# Reading a minibinder's interface with an NTF2 family protein

The target is a nuclear transport factor 2 (NTF2) family protein from a Gammaproteobacteria bacterium.

Target sequence: MSRTSDIAEVRSIIEKYIQGSGTGDAELLRSIFHKDAVMMGAMGDDSMEGTPEPFFKMVDDAPPLLDSGADYLAEIVDIQVFGKAAIATLSEEGFFGMGFVDSFHLLNTDGEWKITSKVFNRD

Our starting minibinder has 65 residues: SLEALRELLKSYQERYARVLKEYEANKNSGDEDLVRSLQFQLLLSAAAIEVAKEEVKEAEEAAAQ

A model of the two together, with the target as the first chain:
């Protein structure tokens, strides 16, 4: 499979992340994360370590960002593919009123790209 | 709109209250992974509330001018 095709597939995964966040679709979010994925990040002096499950629950429990009057916007800053591994960077605003920069690592297993980690920083 | 921002703030406060209730019910359960997850959810929810409060305040000040 060509590098250009792999970049398009990874972009599609990140676009599903944006769609799931914006529409409140926690099942879509679960489908794009690897079952063993980790999520860590910083919110000022606080750090968060663990799995994506708390993130999925917050998305599931809250009004959808696009339907609630929140100005959720996201932009894919960079995508790099290294064979079956990839990295991607996302800038988002209005995620529950907050801005974040998210770094993703992805892995292709048996033709499927999944997010294996998200590390974020609150702007 | 100011009304939309107030409704958003209310919904975030209601979610915080639901997560807090679950945390209180489980904080002494010995399930460290669940407790850490609930603490994470409370932290994120509290930050969302503080941002929403600031937005409501700013909108109220603008409307008073």
């Amino acid at each position: 499979m060509s590098r250009t095709s792999d970049i398009a597939e990874v972009r599609s995964i990140i676009e599903k992340y944006i769609q799931g966040s914006g529409t409140g679709d926690a099942e879509l979010l679960r489908s794009i994360f690897h079952k063993d994925a980790v999520m860590m990040g910083a919110m000022g002096d606080d750090s968060m370590e663990g799995t994506p499950e708390p993130f999925f629950k917050m998305v599931d429990d809250a009004p959808p960002l696009l339907d609630s009057g929140a100005d959720y916007l996201a932009e894919i800053v960079d995508i790099q593919v290294f064979g079956k591994a990839a990295i991607a960077t996302l800038s988002e605003e209005g995620f529950f009123g907050m801005g974040f920069v998210d770094s993703f690592h992805l892995l292709n297993t048996d033709g499927e790209w999944k997010i294996t980690s998200k590390v974020f920083n609150r702007d | 709109s100011l009304e939309a921002l107030r409704e958003l703030l209310k919904s975030y406060q209601e979610r915080y209250a639901r997560v807090l209730k679950e945390y209180e019910a489980n904080k002494n359960s010995g399930d460290e992974d669940l407790v850490r997850s609930l603490q994470f959810q409370l932290l994120l929810s509290a930050a969302a509330i503080e941002v929403a409060k600031e937005e409501v305040k700013e909108a109220e000040e603008a409307a008073a001018q």

The target's site spans a helix bearing Pro54, Lys57, Met58 and Asp61, strands contributing Met43, Met48, Glu49 and Met98, and loops including Pro63 and Phe96. The binder meets it with two helices.

All structures and outcomes here are model predictions, not experimental results. Each design changes one binder residue in the parent, the best design so far.

## 1. Leu44Asp

Q: Leu44, on the binder's second helix, rests against the target's Met43 and Met58. Should we expect Leu44Asp to gain binding?

A: No, it is predicted to lose binding. Its placement becomes uncertain, probably because a carboxylate pays to shed water and the methionines offer no compensation.

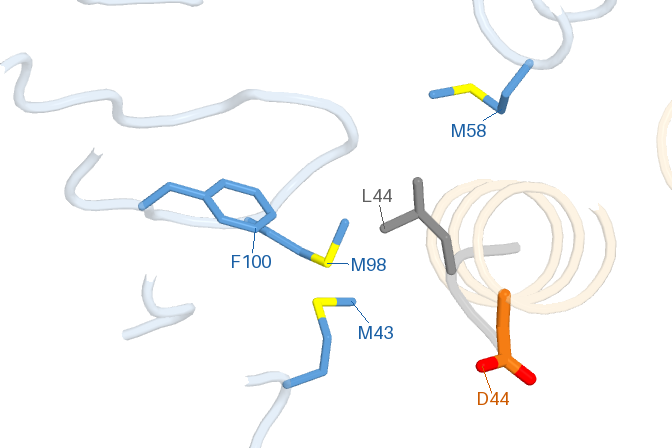
Leu44Asp near the target's Met43 and Met58, with the old side chain gray, the new one orange and target residues blue. In every panel, a dashed line is a polar contact in that particular model; the text goes by what most predictions agree on, which may be fewer bonds.

## 2. Leu43Met

Q: Neighbouring Leu43 touches the target's Asp46 and Met48. How does predicted affinity respond to Leu43Met?

A: It holds steady, though without a reliable pose we cannot say whether methionine preserves those contacts. We keep leucine.

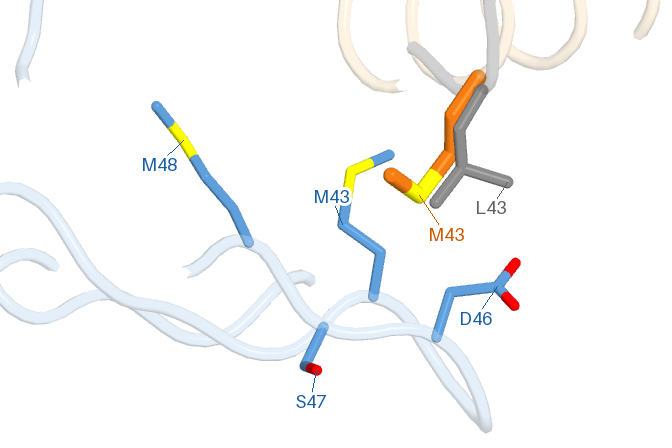
Leu43Met beside the target's Asp46 and Met48.

## 3. Leu44Glu

Q: Return to Leu44, against the target's Met43 and Met58. Does Leu44Glu outperform the parent?

A: No, it is predicted to underperform, with no dependable pose. Glutamate reaches farther than aspartate but presumably brings the same problem: charge against a nonpolar surface.

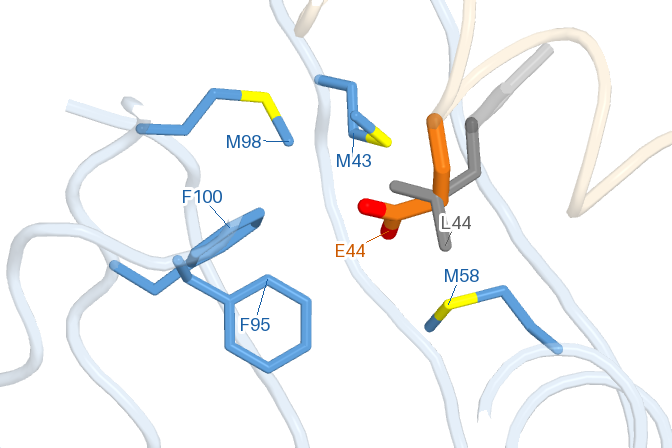
Leu44Glu near the target's Met43, Met58 and Met98.

## 4. Phe40Ile

Q: Phe40, on the second helix, lies against the target's Met48 and Pro54. Would Phe40Ile bind better or worse?

A: Neither; the prediction is about the same. Isoleucine keeps both contacts, suggesting that they need no aromatic ring. The binder's Arg18 also gains a salt bridge to the target's Asp61, without net benefit.

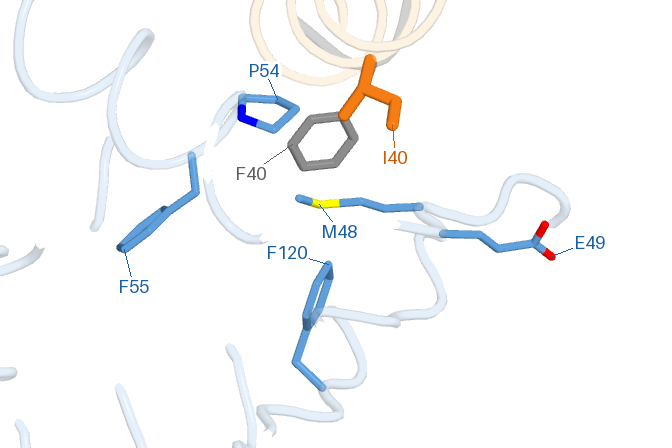
Phe40Ile beside the target's Met48 and Pro54.

## 5. Leu8Arg

Q: Leu8, on the first helix, only grazes the target's Ser68. Is Leu8Arg a weaker or stronger partner?

A: Weaker, the model predicts, and the pose is doubtful. So faint a contact hardly explains this; leucine may also help hold the binder's helices together.

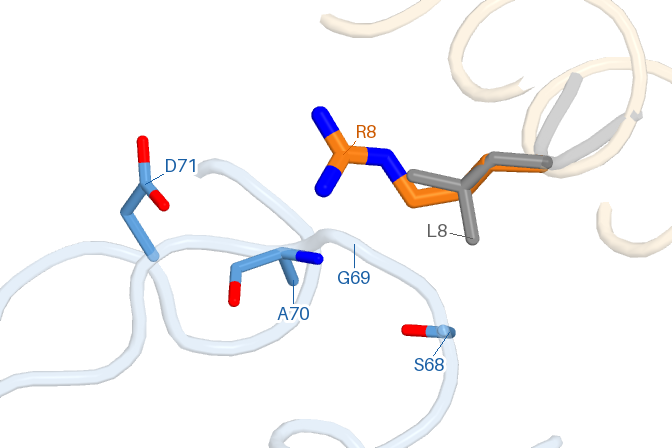
Leu8Arg laid onto the parent's pose, near the target's Ser68 and Gly69.

## 6. Gln41Glu

Q: Gln41, on the second helix, contacts the target's Pro54 and Lys57. Is Gln41Glu favourable or unfavourable for binding?

A: Favourable, by prediction. Glutamate keeps both contacts and forms a salt bridge with Lys57, which apparently outweighs the like charge of the target's nearby Asp61. The binder's Phe40 also reaches the target's Phe120. This becomes the parent.

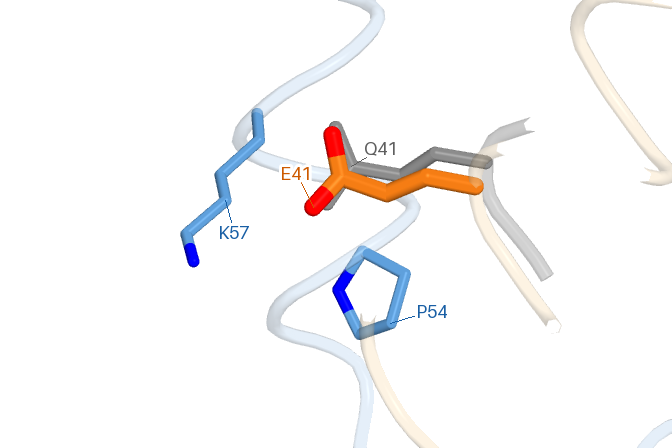
Gln41Glu beside the target's Pro54 and Lys57.

## 7. Phe40Trp

Q: Phe40 now touches the target's Met39, Met48, Pro54 and Phe120. Should Phe40Trp gain binding?

A: No, the predicted effect is neutral. Tryptophan keeps those neighbours and adds the target's Gly50 and Thr51, so covering more surface seems insufficient here. Phenylalanine stays.

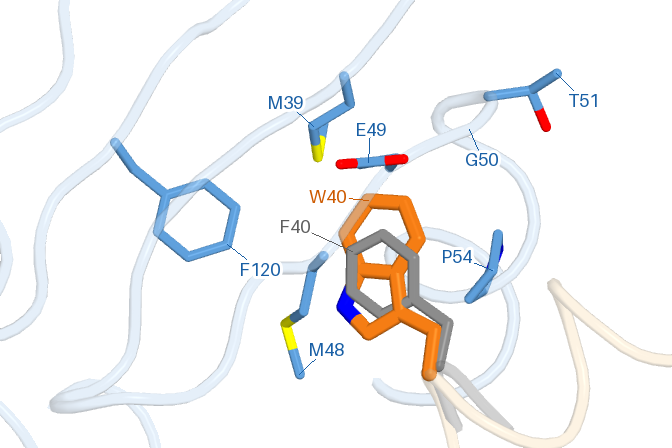
Phe40Trp among the target's Met48, Gly50, Thr51 and Pro54.

## 8. Ala48Arg

Q: The binder's Ala48, on the second helix, brushes the target's Met58, Phe96 and Met98. What does Ala48Arg do to predicted affinity?

A: It falls sharply, and the binder has no convincing placement. Alanine's light contacts may conceal a tight, nonpolar space that cannot take a long, charged side chain.

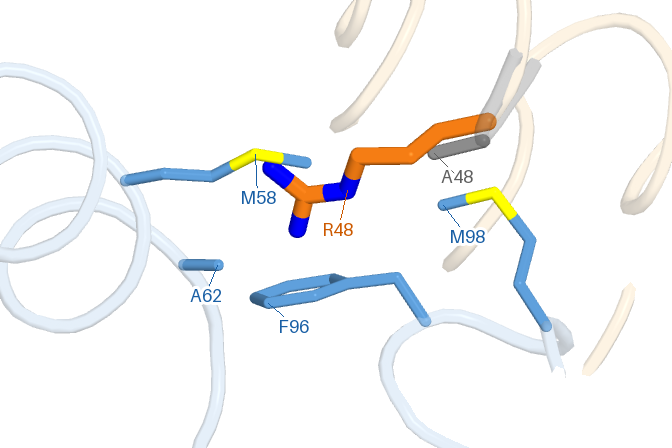
Ala48Arg laid onto the parent's pose, near the target's Met58, Phe96 and Met98.

## 9. Val51Asp

Q: Farther along that helix, Val51 sits against the target's Gly97. Does Val51Asp outperform the parent?

A: No, it underperforms in the prediction. The pose shifts, leaving aspartate just skimming the target's Met98. The binder's Leu44 gains contact with Met98, while its Glu41 loses packing against the target's Lys57. Valine probably fits the glycine loop better than a water-seeking carboxylate.

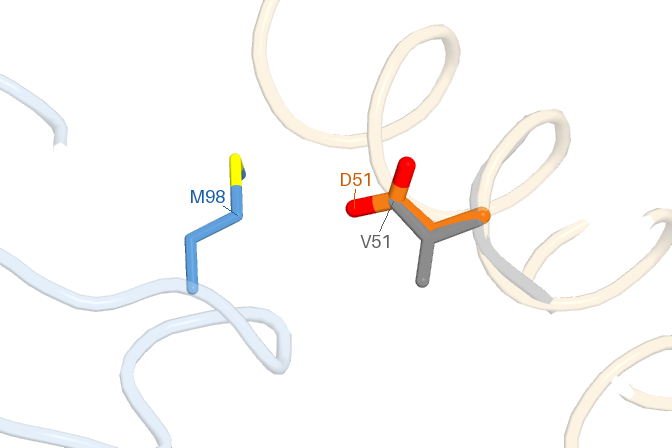
Val51Asp near the target's Met98, with the parent laid onto the new pose.

## 10. Phe40Arg

Q: Consider Phe40 again, among the target's Met39, Met48, Pro54 and Phe120. Would Phe40Arg bind better or worse?

A: Far worse is the prediction, with no trustworthy pose. This mostly nonpolar patch tolerates isoleucine and tryptophan, so arginine's charge is a likelier cause than its size.

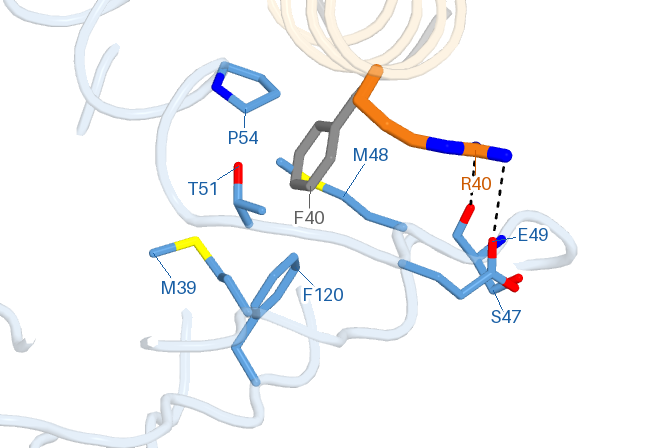
Phe40Arg near the target's Met39, Met48, Pro54 and Phe120.

## 11. Tyr12Lys

Q: Tyr12, on the first helix, leans against the target's Phe96. Is Tyr12Lys a weaker or stronger partner?

A: Much weaker, as modelled, and the pose is unresolved. Lysine probably cannot replace the broad contact between two aromatic rings.

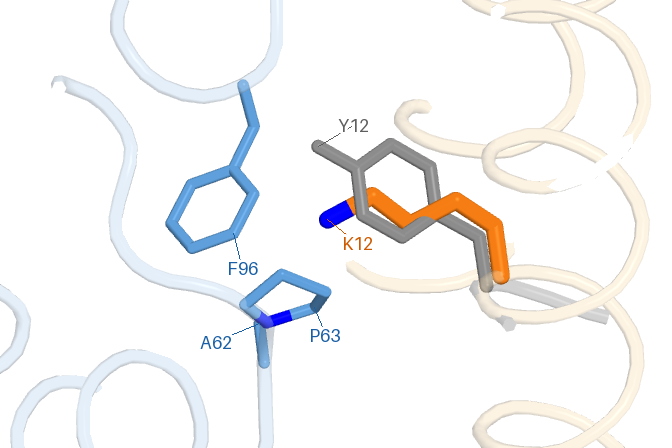
Tyr12Lys laid onto the parent's pose, near the target's Phe96.

## 12. Phe40His

Q: Phe40 still contacts the target's Met39, Met48, Pro54 and Phe120. Is Phe40His favourable or unfavourable?

A: Favourable, the model says. Histidine gives up Met39 and Phe120, keeps Met48 and Pro54, and hydrogen-bonds to the backbone of the target's Glu49. A compact, usually uncharged ring that both packs and bonds may explain the gain. We carry His40 forward with Glu41.

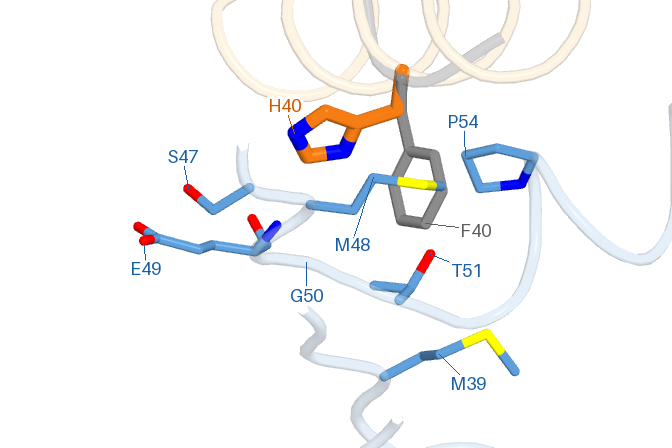
Phe40His beside the target's Met48, Glu49 and Pro54.

## 13. Glu55Arg

Q: Glu55, late in the second helix, makes glancing contact with the target's Gly97. Should Glu55Arg gain binding?

A: No, predicted binding is about unchanged. Yet arginine hydrogen-bonds to the target's Gly69 backbone and forms a salt bridge with its Asp71. The binder's Ser11 and Leu44 also pick up the target's Pro63 and Met48, respectively. Perhaps water competes for polar bonds at this edge. Glutamate stays.

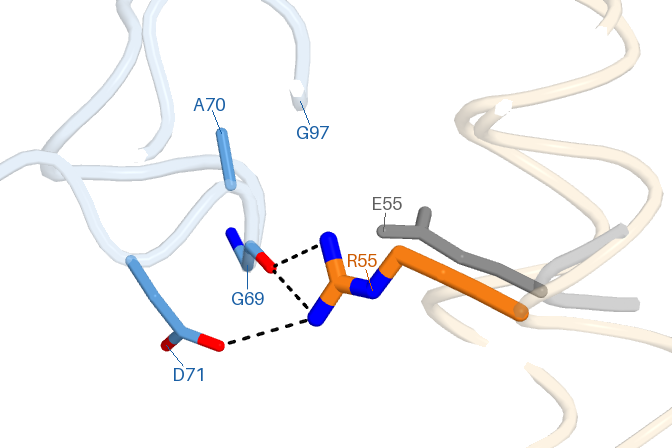
Glu55Arg beside the target's Gly69, Asp71 and Gly97.

## 14. Ala48Trp

Q: Recall the binder's Ala48, lightly touching the target's Met58, Phe96 and Met98. Where does Ala48Trp take predicted affinity?

A: Steeply down, with no credible pose. Since uncharged tryptophan fares as arginine does, lack of room is the simplest shared explanation.

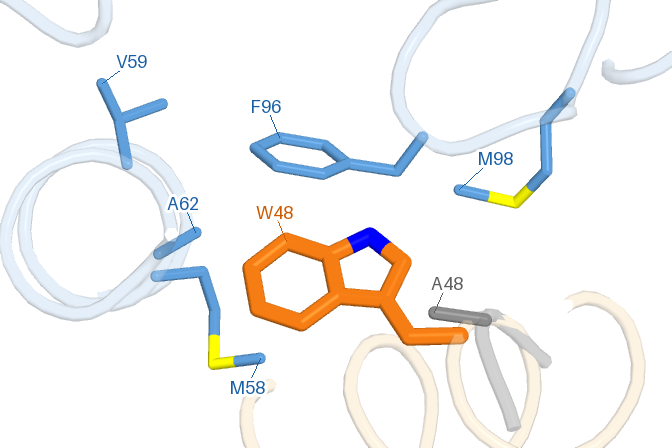
Ala48Trp near the target's Met58, Phe96 and Met98.

## 15. Glu41Ile

Q: Glu41 touches the target's Pro54 and pairs with its Lys57, close to its Asp61. Does Glu41Ile outperform the parent?

A: No, we get a poorer prediction. Isoleucine touches Pro54 and Lys57 but cannot form the salt bridge. Elsewhere, the binder's Leu44 gains the target's Met43 and Met48, and its Arg15 loses packing against Asp61. With glutamine and isoleucine both trailing glutamate, the negative charge seems to matter.

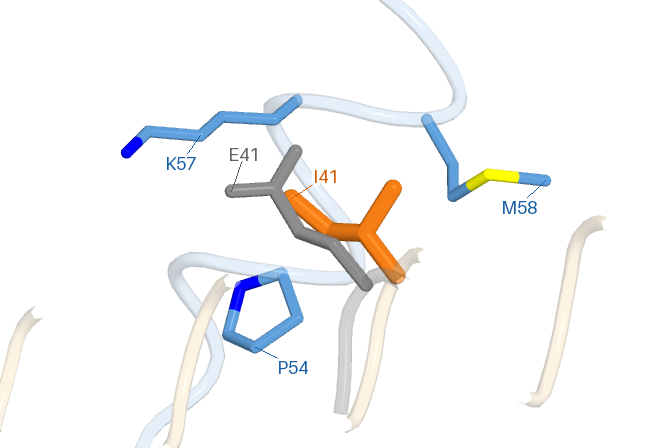
Glu41Ile beside the target's Pro54 and Lys57.

## 16. Arg15Ile

Q: Arg15, on the first helix, contacts the target's Met58 and forms a salt bridge with its Asp61. Would Arg15Ile bind better or worse?

A: Better, according to the model. Isoleucine loses the bridge but nestles against Met58, Asp61 and the target's Ala62. The binder's Tyr12 and Ser45 now reach Met58, and its Ser11 meets the target's Pro63. Closer nonpolar packing seems worth more than this ion pair. Ile15 joins the parent.

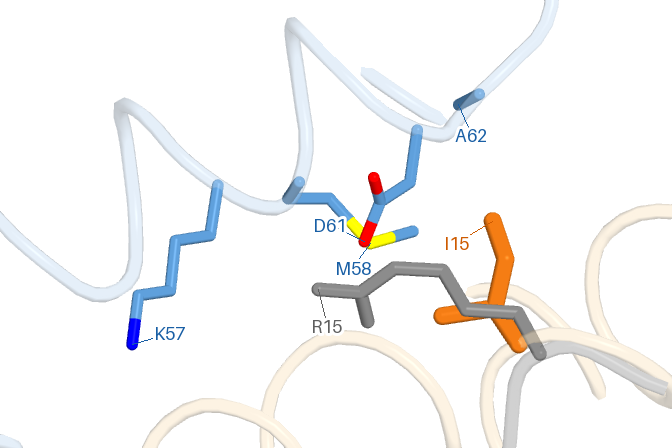
Arg15Ile beside the target's Met58, Asp61 and Ala62.

## 17. His40Trp

Q: His40 touches the target's Met48 and Pro54 and bonds to its Glu49 backbone. Is His40Trp a weaker or stronger partner?

A: Weaker, by prediction. Tryptophan contacts the target's Ser47, Met48, Pro54 and Phe120 but loses the hydrogen bond. It only matched phenylalanine earlier, which supports that bond as histidine's advantage. Histidine stays.

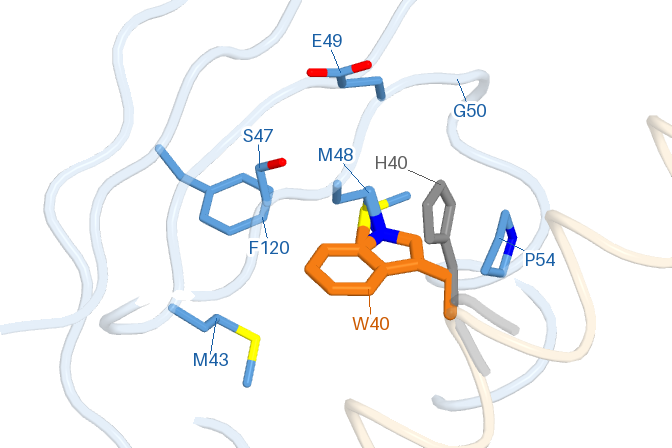
His40Trp among the target's Ser47, Met48, Glu49 and Pro54.

## What the target wants

The best design combines Arg15Ile, Phe40His and Gln41Glu. It is predicted to bind far better than the start, with a confidently modelled interface.

Final sequence: SLEALRELLKSYQEIYARVLKEYEANKNSGDEDLVRSLQHELLLSAAAIEVAKEEVKEAEEAAAQ

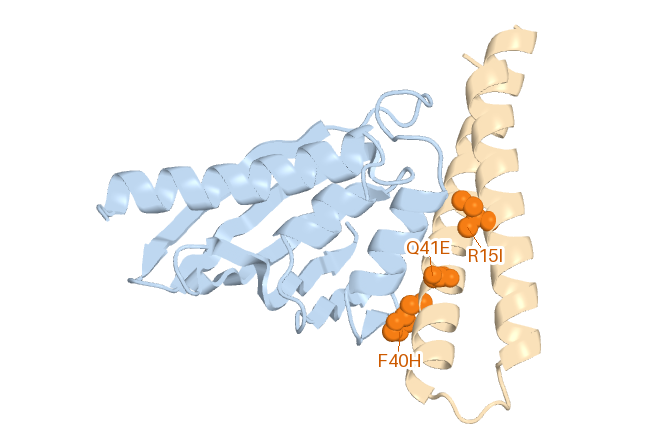
The final complex, with the target pale blue, the binder pale orange and side chains that differ from the start as orange spheres.

The predictions favour a nonpolar centre around the target's Met58 and Phe96, supplied by the binder's aromatic Tyr12 and aliphatic Ile15 and Leu44. Small Ala48 appears to let the surfaces meet. Leu8 covers the target's Pro63 and Ser68, and Val51 its Gly97.

Beside that centre, they favour two specific polar pairings: the binder's His40 with the target's Glu49 backbone, and its Glu41 with the target's Lys57. The binder's Arg36 also bonds to that backbone, though its contribution is untested.

They disfavour the charged replacements tried at binder positions 8, 12, 40, 44 and 51, and bulk at 48. Extra contacts alone earn no predicted gain, as tryptophan at 40 and arginine at 55 show.